Side-chain replacements in a minibinder against PatD

The surface that this binder covers on the cyanobacterial heterocyst frequency control protein PatD is mostly helical. Leucine, isoleucine, methionine and phenylalanine form a hydrophobic strip, bordered by arginines and leading to a short polar loop. The binder is a miniprotein of 64 residues. Every structure and every effect on binding described here is predicted by computation, not measured.

Target sequence: MILMVSLPYPSRYQTLKEQLQAVERLAIASQPDVAQVQAAFLQAQQWFQQAILDDTEAAIPEAIAGEVQAYGVELNKQLRLLGIDVMFLQSSRQAQTRMQRQAQIRDRLQLLQTYCDRVLALDSDPAADSEPPSA

Starting binder: PSDEELEDELRELFMELMAKLESGKKNKKKARKIARKIKRIIKRLGDPDLERQFDELVKEIFGD

In silico complex, binder last:
């Protein structure tokens, strides 16, 4: 059996966004199960590695490929930093400190989801890639 | 050394730090030494949120 189907690149970023939302839901719970947060984070990181960084078969239109790659670089950096945030959450012993770390995790997850949304917006508005970015 | 290499070293050191803390008070000097190494790596990564979070963790662990 040969699987000939590969996901289009927008579906890959939509899947990542959904996995990040699952991490967020678990991480911001009032009593988070840190093992479940770590497992959900690892699944999202593995998907990103396999489906976005490693898979060269996704057809990304040449007109937006540079922008998609730039968002991929930022996503990779923020995902690795998120992994460290989750590790610090496990070490929190006081409820107030835990809530502060949960807020930081939520902020980083929102940033990651924003990057996913930016990539998805490139698919629905290809004219946006013809405008020069402002400083 | 790439940011990825620094992050891997930080993860290894953090696991060692937690192991020293779980093994009791005899390892407090070693734990502080590991914490200083982690702080240096975080400074090289240049992420202010990570640095603040780690500083708070150190205060929580060692009682300031």
């Amino acid at each position: 059996m040969i699987l000939m189907v590969s996901l289009p690149y927008p579906s890959r970023y939509q899947t990542l966004k959904e996995q990040l939302q699952a991490v967020e839901r678990l991480a911001i719970a009032s009593q988070p199960d840190v093992a479940q947060v770590q497992a959900a984070f690892l699944q999202a990181q593995q998907w990103f590695q396999q489906a976005i960084l490693d898979d060269t078969e996704a057809a990304i239109p040449e007109a937006i490929a540079g922008e998609v790659q730039a968002y991929g670089v930022e996503l990779n950096k923020q995902l690795r930093l998120l992994g460290i945030d989750v590790m610090f959450l496990q070490s929190s012993r006081q409820a107030q400190t835990r809530m502060q770390r949960q807020a930081q995790i939520r902020d980083r997850l929102q940033l990651l989801q924003t990057y996913c949304d930016r990539v998805l917006a490139l698919d629905s508005d290809p004219a946006a890639d013809s405008e020069p970015p402002s400083a | 050394p790439s940011d990825e290499e620094l992050e891997d070293e930080l993860r290894e050191l953090f696991m060692e730090l937690m192991a020293k803390l779980e093994s009791g008070k005899k390892n407090k000097k070693k734990a502080r030494k590991i914490a200083r190494k982690i702080k240096r790596i975080i400074k090289r990564l240049g992420d202010p949120d990570l640095e603040r979070q780690f500083d708070e963790l150190v205060k929580e662990i060692f009682g300031d």

At the start, binder residues L10, R11 and F14 on helix 1 and L50, Q53, F54 and L57 on helix 3 cover target I84, M87 and F88. Around them, binder E7, D47 and E60 form salt bridges with target R80, R108 and R101, respectively. Each step makes one or more replacements in the running best, which is initially this design, and is judged against it.

Step 1. F14D/Q53F ranks far worse than the starting design. Binder F14 normally lies against target M87, F88 and S91, and binder Q53 against target F88 and Q104, but the variant cannot be placed reliably. A charge on the hydrophobic strip is a plausible cause, although the two replacements cannot be separated.

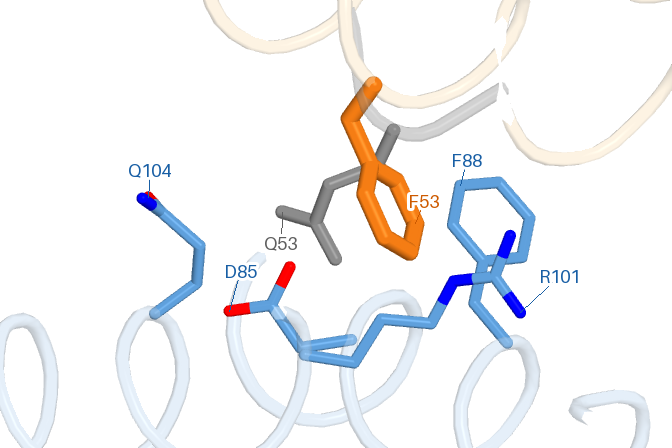
Q53F near target D85, F88, R101 and Q104, overlaid on the earlier pose, with the old side chain gray, the new one orange and target residues blue. Each close-up shows one of several predicted models, with close polar atoms joined by dashes; the text counts only contacts that most of the models share.

Step 2. L50Y is expected to be a stronger binder and becomes the running best. On helix 3, the tyrosine keeps the leucine's packing against target I84 and F88, extends it to L81 and D85, and hydrogen-bonds to D85 and the backbone of L81. A ring tipped with a hydroxyl seems to suit this spot, where nonpolar surface meets polar groups, even though binder D47 loses its salt bridge to target R108.

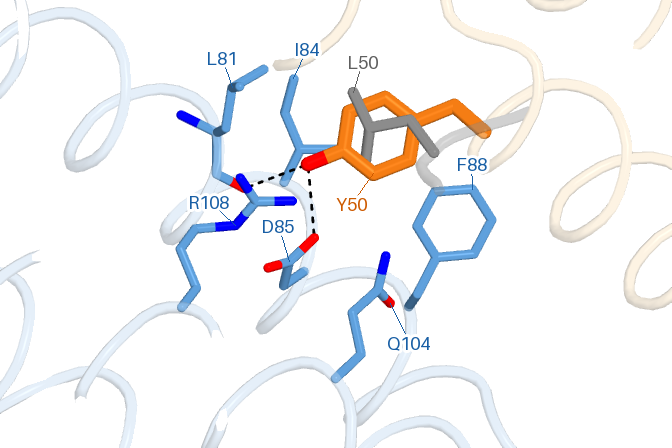
L50Y beside target L81, I84, D85 and F88.

Step 3. E7R is far less likely to bind, by the model. This helix 1 position still touches target R80, but a salt bridge gives way to two neighboring positive charges, which probably repel. Binder Q53 and E56 also lose their contacts with target R101.

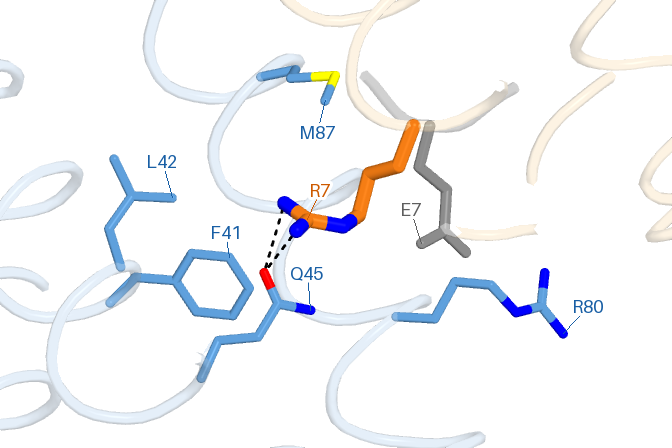
E7R with target F41, Q45, R80 and M87, the old binder overlaid on the new pose.

Step 4. R11P/F14H/Q53S ranks far worse, and no dependable complex emerges. The original side chains together cover target M87, F88 and R101 and hydrogen-bond to Q104. Proline may disrupt helix 1, histidine is more polar than phenylalanine, and serine is shorter than glutamine, so any of them could contribute.

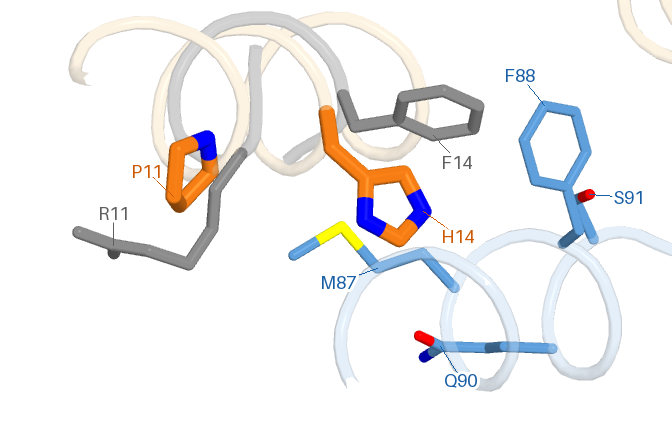
F14H and R11P near target M87, F88, Q90 and S91, overlaid on the earlier pose.

Step 5. E7K/M18Q is expected to be a much weaker binder. In the running best, E7 pairs with target R80 and M18 rests on target S91, whereas the variant's placement is uncertain. The result agrees with step 3 in disfavoring a positive charge at position 7, though M18Q may share the blame.

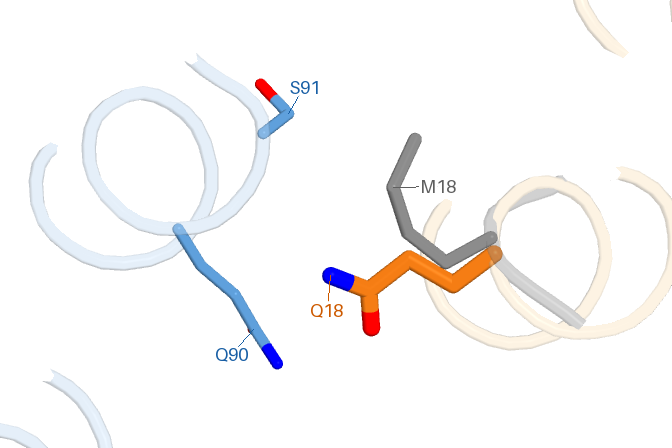
M18Q near target Q90 and S91, overlaid on the earlier pose.

Step 6. Y50M ranks worse. Methionine touches target I84 and F88, as the original leucine does, but gives up the tyrosine's packing and hydrogen bonds at L81 and D85. Taken with step 2, this suggests that the tyrosine's reach and hydroxyl add something that a plain hydrophobic chain lacks.

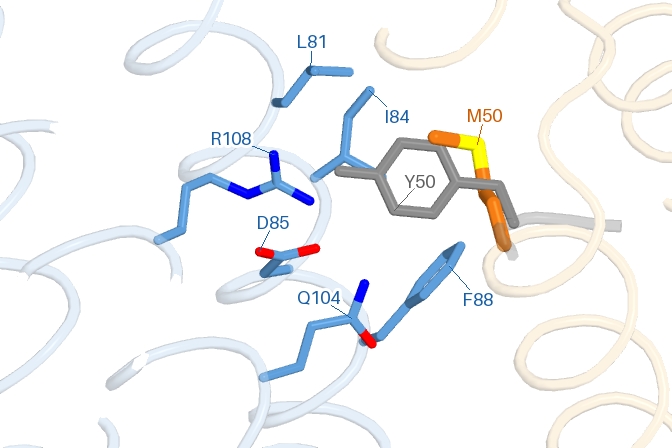
Y50M beside target L81, I84, D85 and F88.

Step 7. With E60D, the design is less likely to bind, by the model. The glutamate, late in helix 3, hydrogen-bonds to target T97 and the backbone of R93 and lies against Q94. Aspartate, one carbon shorter, only grazes these residues, so lost reach may matter in this design. The salt bridge from binder E7 to target R80 also disappears.

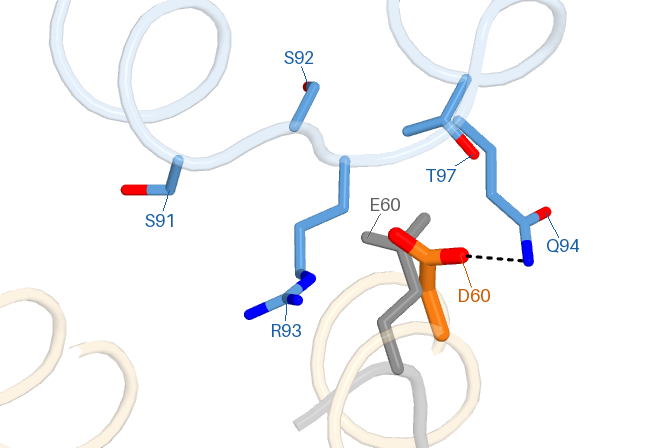
E60D beside target R93, Q94 and T97.

Step 8. F14L ranks about the same, and the running best keeps F14. Leucine covers target M87 and F88 just as phenylalanine does, with some rearrangement of neighboring helix 1 contacts. An aromatic ring therefore appears dispensable here if a suitably shaped nonpolar group takes its place.

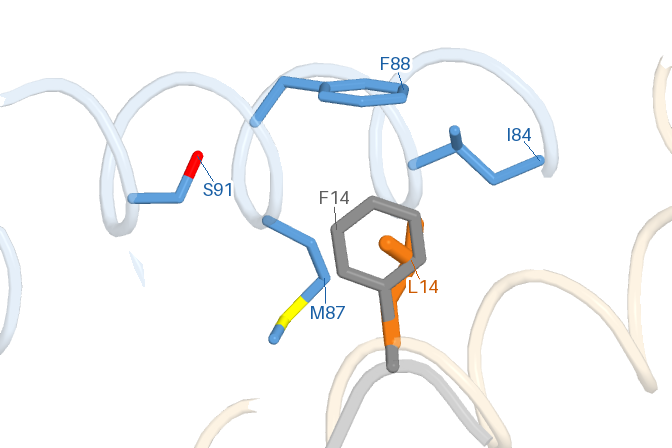
F14L among target I84, M87, F88 and S91.

Step 9. I61Y is more likely to bind, by the model, and is carried forward with L50Y. The isoleucine near the end of helix 3 has no lasting contact with the target. Tyrosine reaches target R93 and hydrogen-bonds to the backbone of S91, probably helping by extending the interface along the loop.

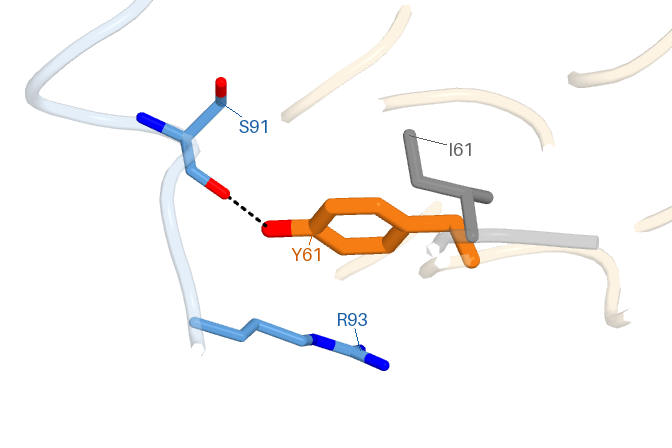
I61Y beside target S91 and R93.

Step 10. R11S ranks far worse. The long arginine on helix 1 lies against target M87, which serine hardly reaches. Lost packing and serine's low helix propensity may both play a part, but the contacts alone do not explain so large a drop.

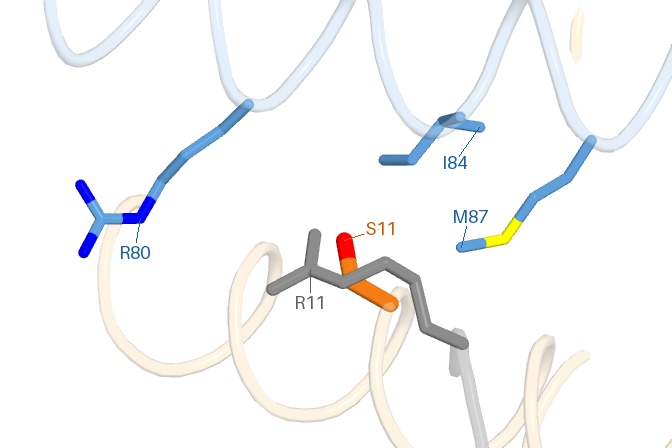
R11S near target R80, I84 and M87.

Step 11. E7L/R11A ranks better, and both replacements enter the running best. Binder L7 trades the salt bridge with target R80 and contact with I84 for packing against R80 and L81, while binder A11 only brushes target I84 and M87. A long side chain at position 11 is thus not essential. Alanine may support the helix better than serine, or the leucine may compensate, but neither replacement is tested alone.

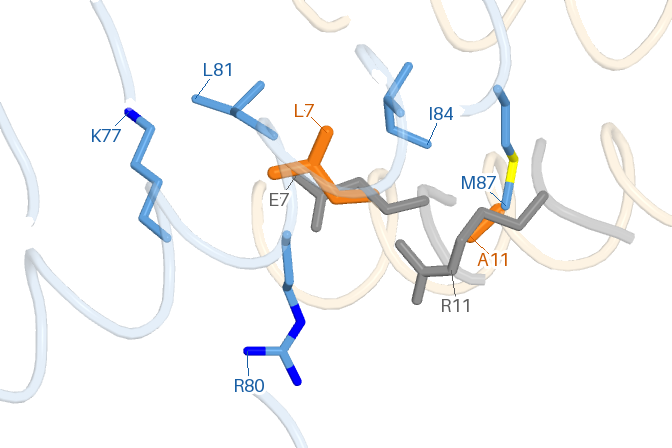
E7L and R11A near target R80, L81, I84 and M87.

Step 12. Q53W is expected to give a far weaker binder. The glutamine lies on target F88 and R101, whereas tryptophan leaves R101 and contacts I84, F88 and Q104. On helix 1, binder D3, E4 and M15 lose contacts with target K77, R80 and M87, respectively, which suggests that the bulky ring disturbs the seating of the binder.

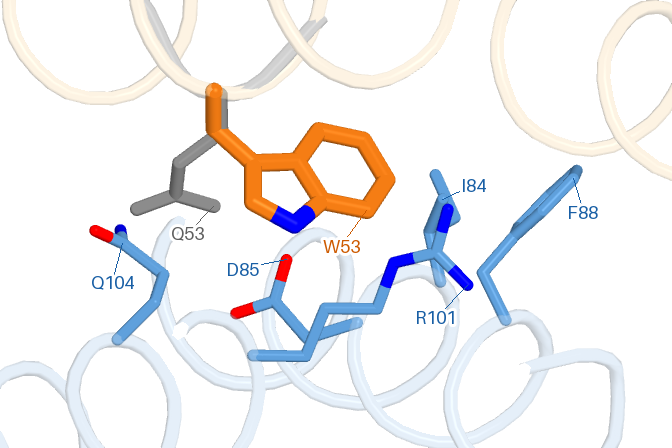
Q53W with target I84, F88, R101 and Q104, the old binder overlaid on the new pose.

Step 13. E4D/F14I/E60L ranks far worse, and the binder shifts on the target. Binder D4 loses the glutamate's links to target N76 and R80, binder I14 touches target I84 and M87 but not F88, and binder L60 settles on target Q90. The hydrogen bond from binder Y50 to the target L81 backbone also breaks. No single replacement can be held responsible.

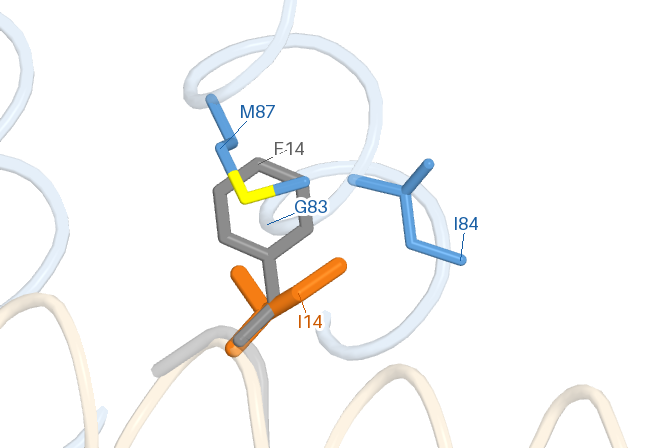
F14I with target G83, I84 and M87, the old binder overlaid on the new pose.

Step 14. Q53E makes the design less likely to bind, by the model. Glutamate might seem a natural partner for target R101, yet it simply packs against F88 and R101 as glutamine does, while binder E56 loses its salt bridge to that arginine. An added charge may be poorly accommodated between binder E56 and the nonpolar ring of target F88.

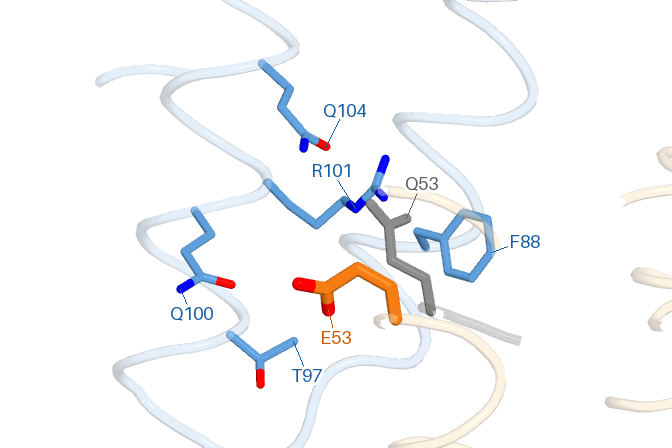
Q53E beside target F88, R101 and Q104.

Step 15. E4Q/F14Q is expected to be a much weaker binder. Binder Q4 keeps the hydrogen bond to target N76 but cannot form the salt bridge to R80, and binder Q14 contacts target I84 and M87 without F88. The binder moves, and its D8 also parts from target R80. Both the lost charge and a polar group on the hydrophobic strip are plausible causes.

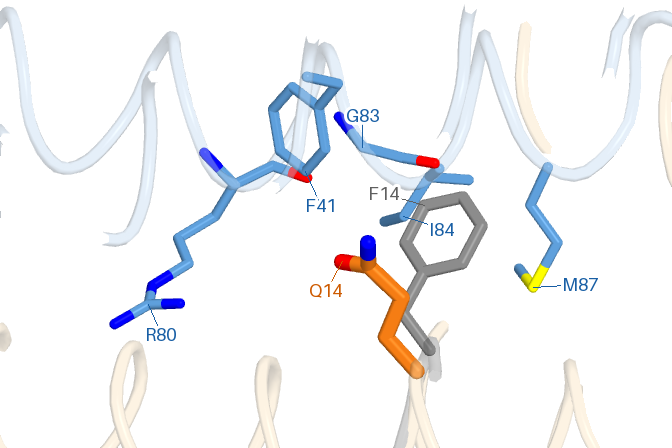
F14Q with target R80, I84 and M87, the old binder overlaid on the new pose.

Step 16. L7F/A11K ranks far worse. Binder F7 stays on target R80 but exchanges L81 for I84, and binder K11 reaches target M87. Meanwhile, binder D3 and D8 lose their salt bridges to target K77 and R80. The larger pair may crowd helix 1, although the earlier arginine shows that a long side chain can fit at position 11.

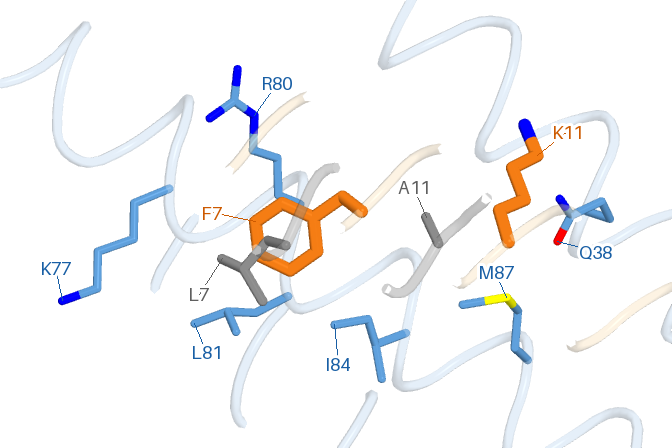
L7F and A11K near target K77, R80, L81, I84 and M87.

Step 17. M18I/E22Q/E60D is more likely to bind, by the model, and becomes the running best. On helix 1, I18 adds target M87 and Q90 to the methionine's contact with S91, and binder Q22 just reaches target Q90. Binder D60 forms a salt bridge and a backbone hydrogen bond with target R93 and a hydrogen bond with Q94, residues that the glutamate by now only skims. Since E60D alone ranks worse in step 7, either its value depends on its surroundings, perhaps binder Y61, or the other replacements outweigh it.

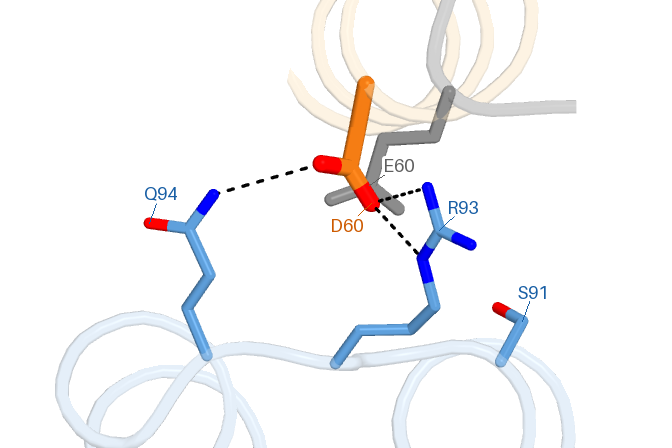
E60D beside target S91, R93 and Q94.

Step 18. F14Y ranks far worse and yields no trustworthy arrangement of the two chains. The phenylalanine sits among target I84, M87 and F88, so the added hydroxyl is plausibly forced into a nonpolar site without a partner. The tyrosines at binder positions 50 and 61, by contrast, both find hydrogen bonds.

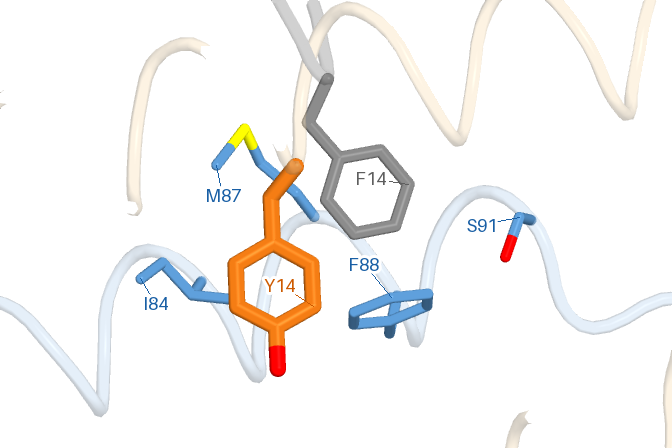
F14Y among target I84, M87, F88 and S91.

The best design overall is that of step 17, which carries E7L/R11A/M18I/E22Q/L50Y/E60D/I61Y. It ranks far better than the start, and its interface is predicted with confidence.

Final binder: PSDEELLDELAELFMELIAKLQSGKKNKKKARKIARKIKRIIKRLGDPDYERQFDELVKDYFGD

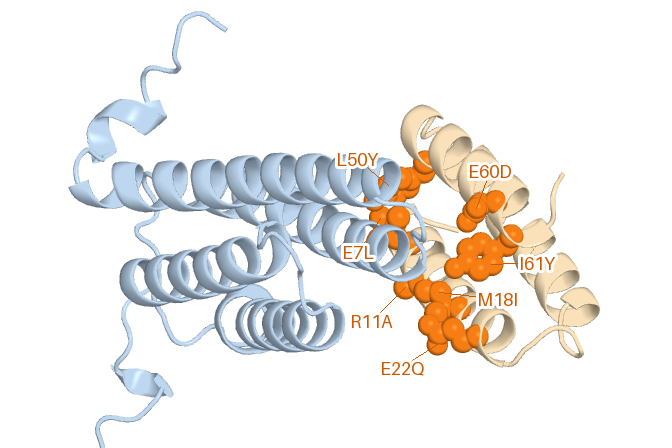
The final complex, with the target pale blue, the binder pale orange and the side chains that differ from the start as orange spheres.

The predictions favor a binder that covers target I84, M87 and F88 with nonpolar side chains, here L10, F14, M15, I18 and F54. Binder position 14 does well with phenylalanine or leucine, and position 53 does better with neutral glutamine than with glutamate or tryptophan. Tyrosine is favored where its hydroxyl has a partner: at position 50, by target L81 and D85, and at position 61, by target S91.

At the rim, the favored design sets acidic side chains against the target's arginines: binder E4 and D8 against R80, E56 against R101, and D60 against R93. Binder L7 and A11 are supported only as a pair, and I18, Q22 and D60 only as a group. The predictions argue against a positive charge at position 7, serine at position 11, polar groups at position 14 and a bulky ring at position 53.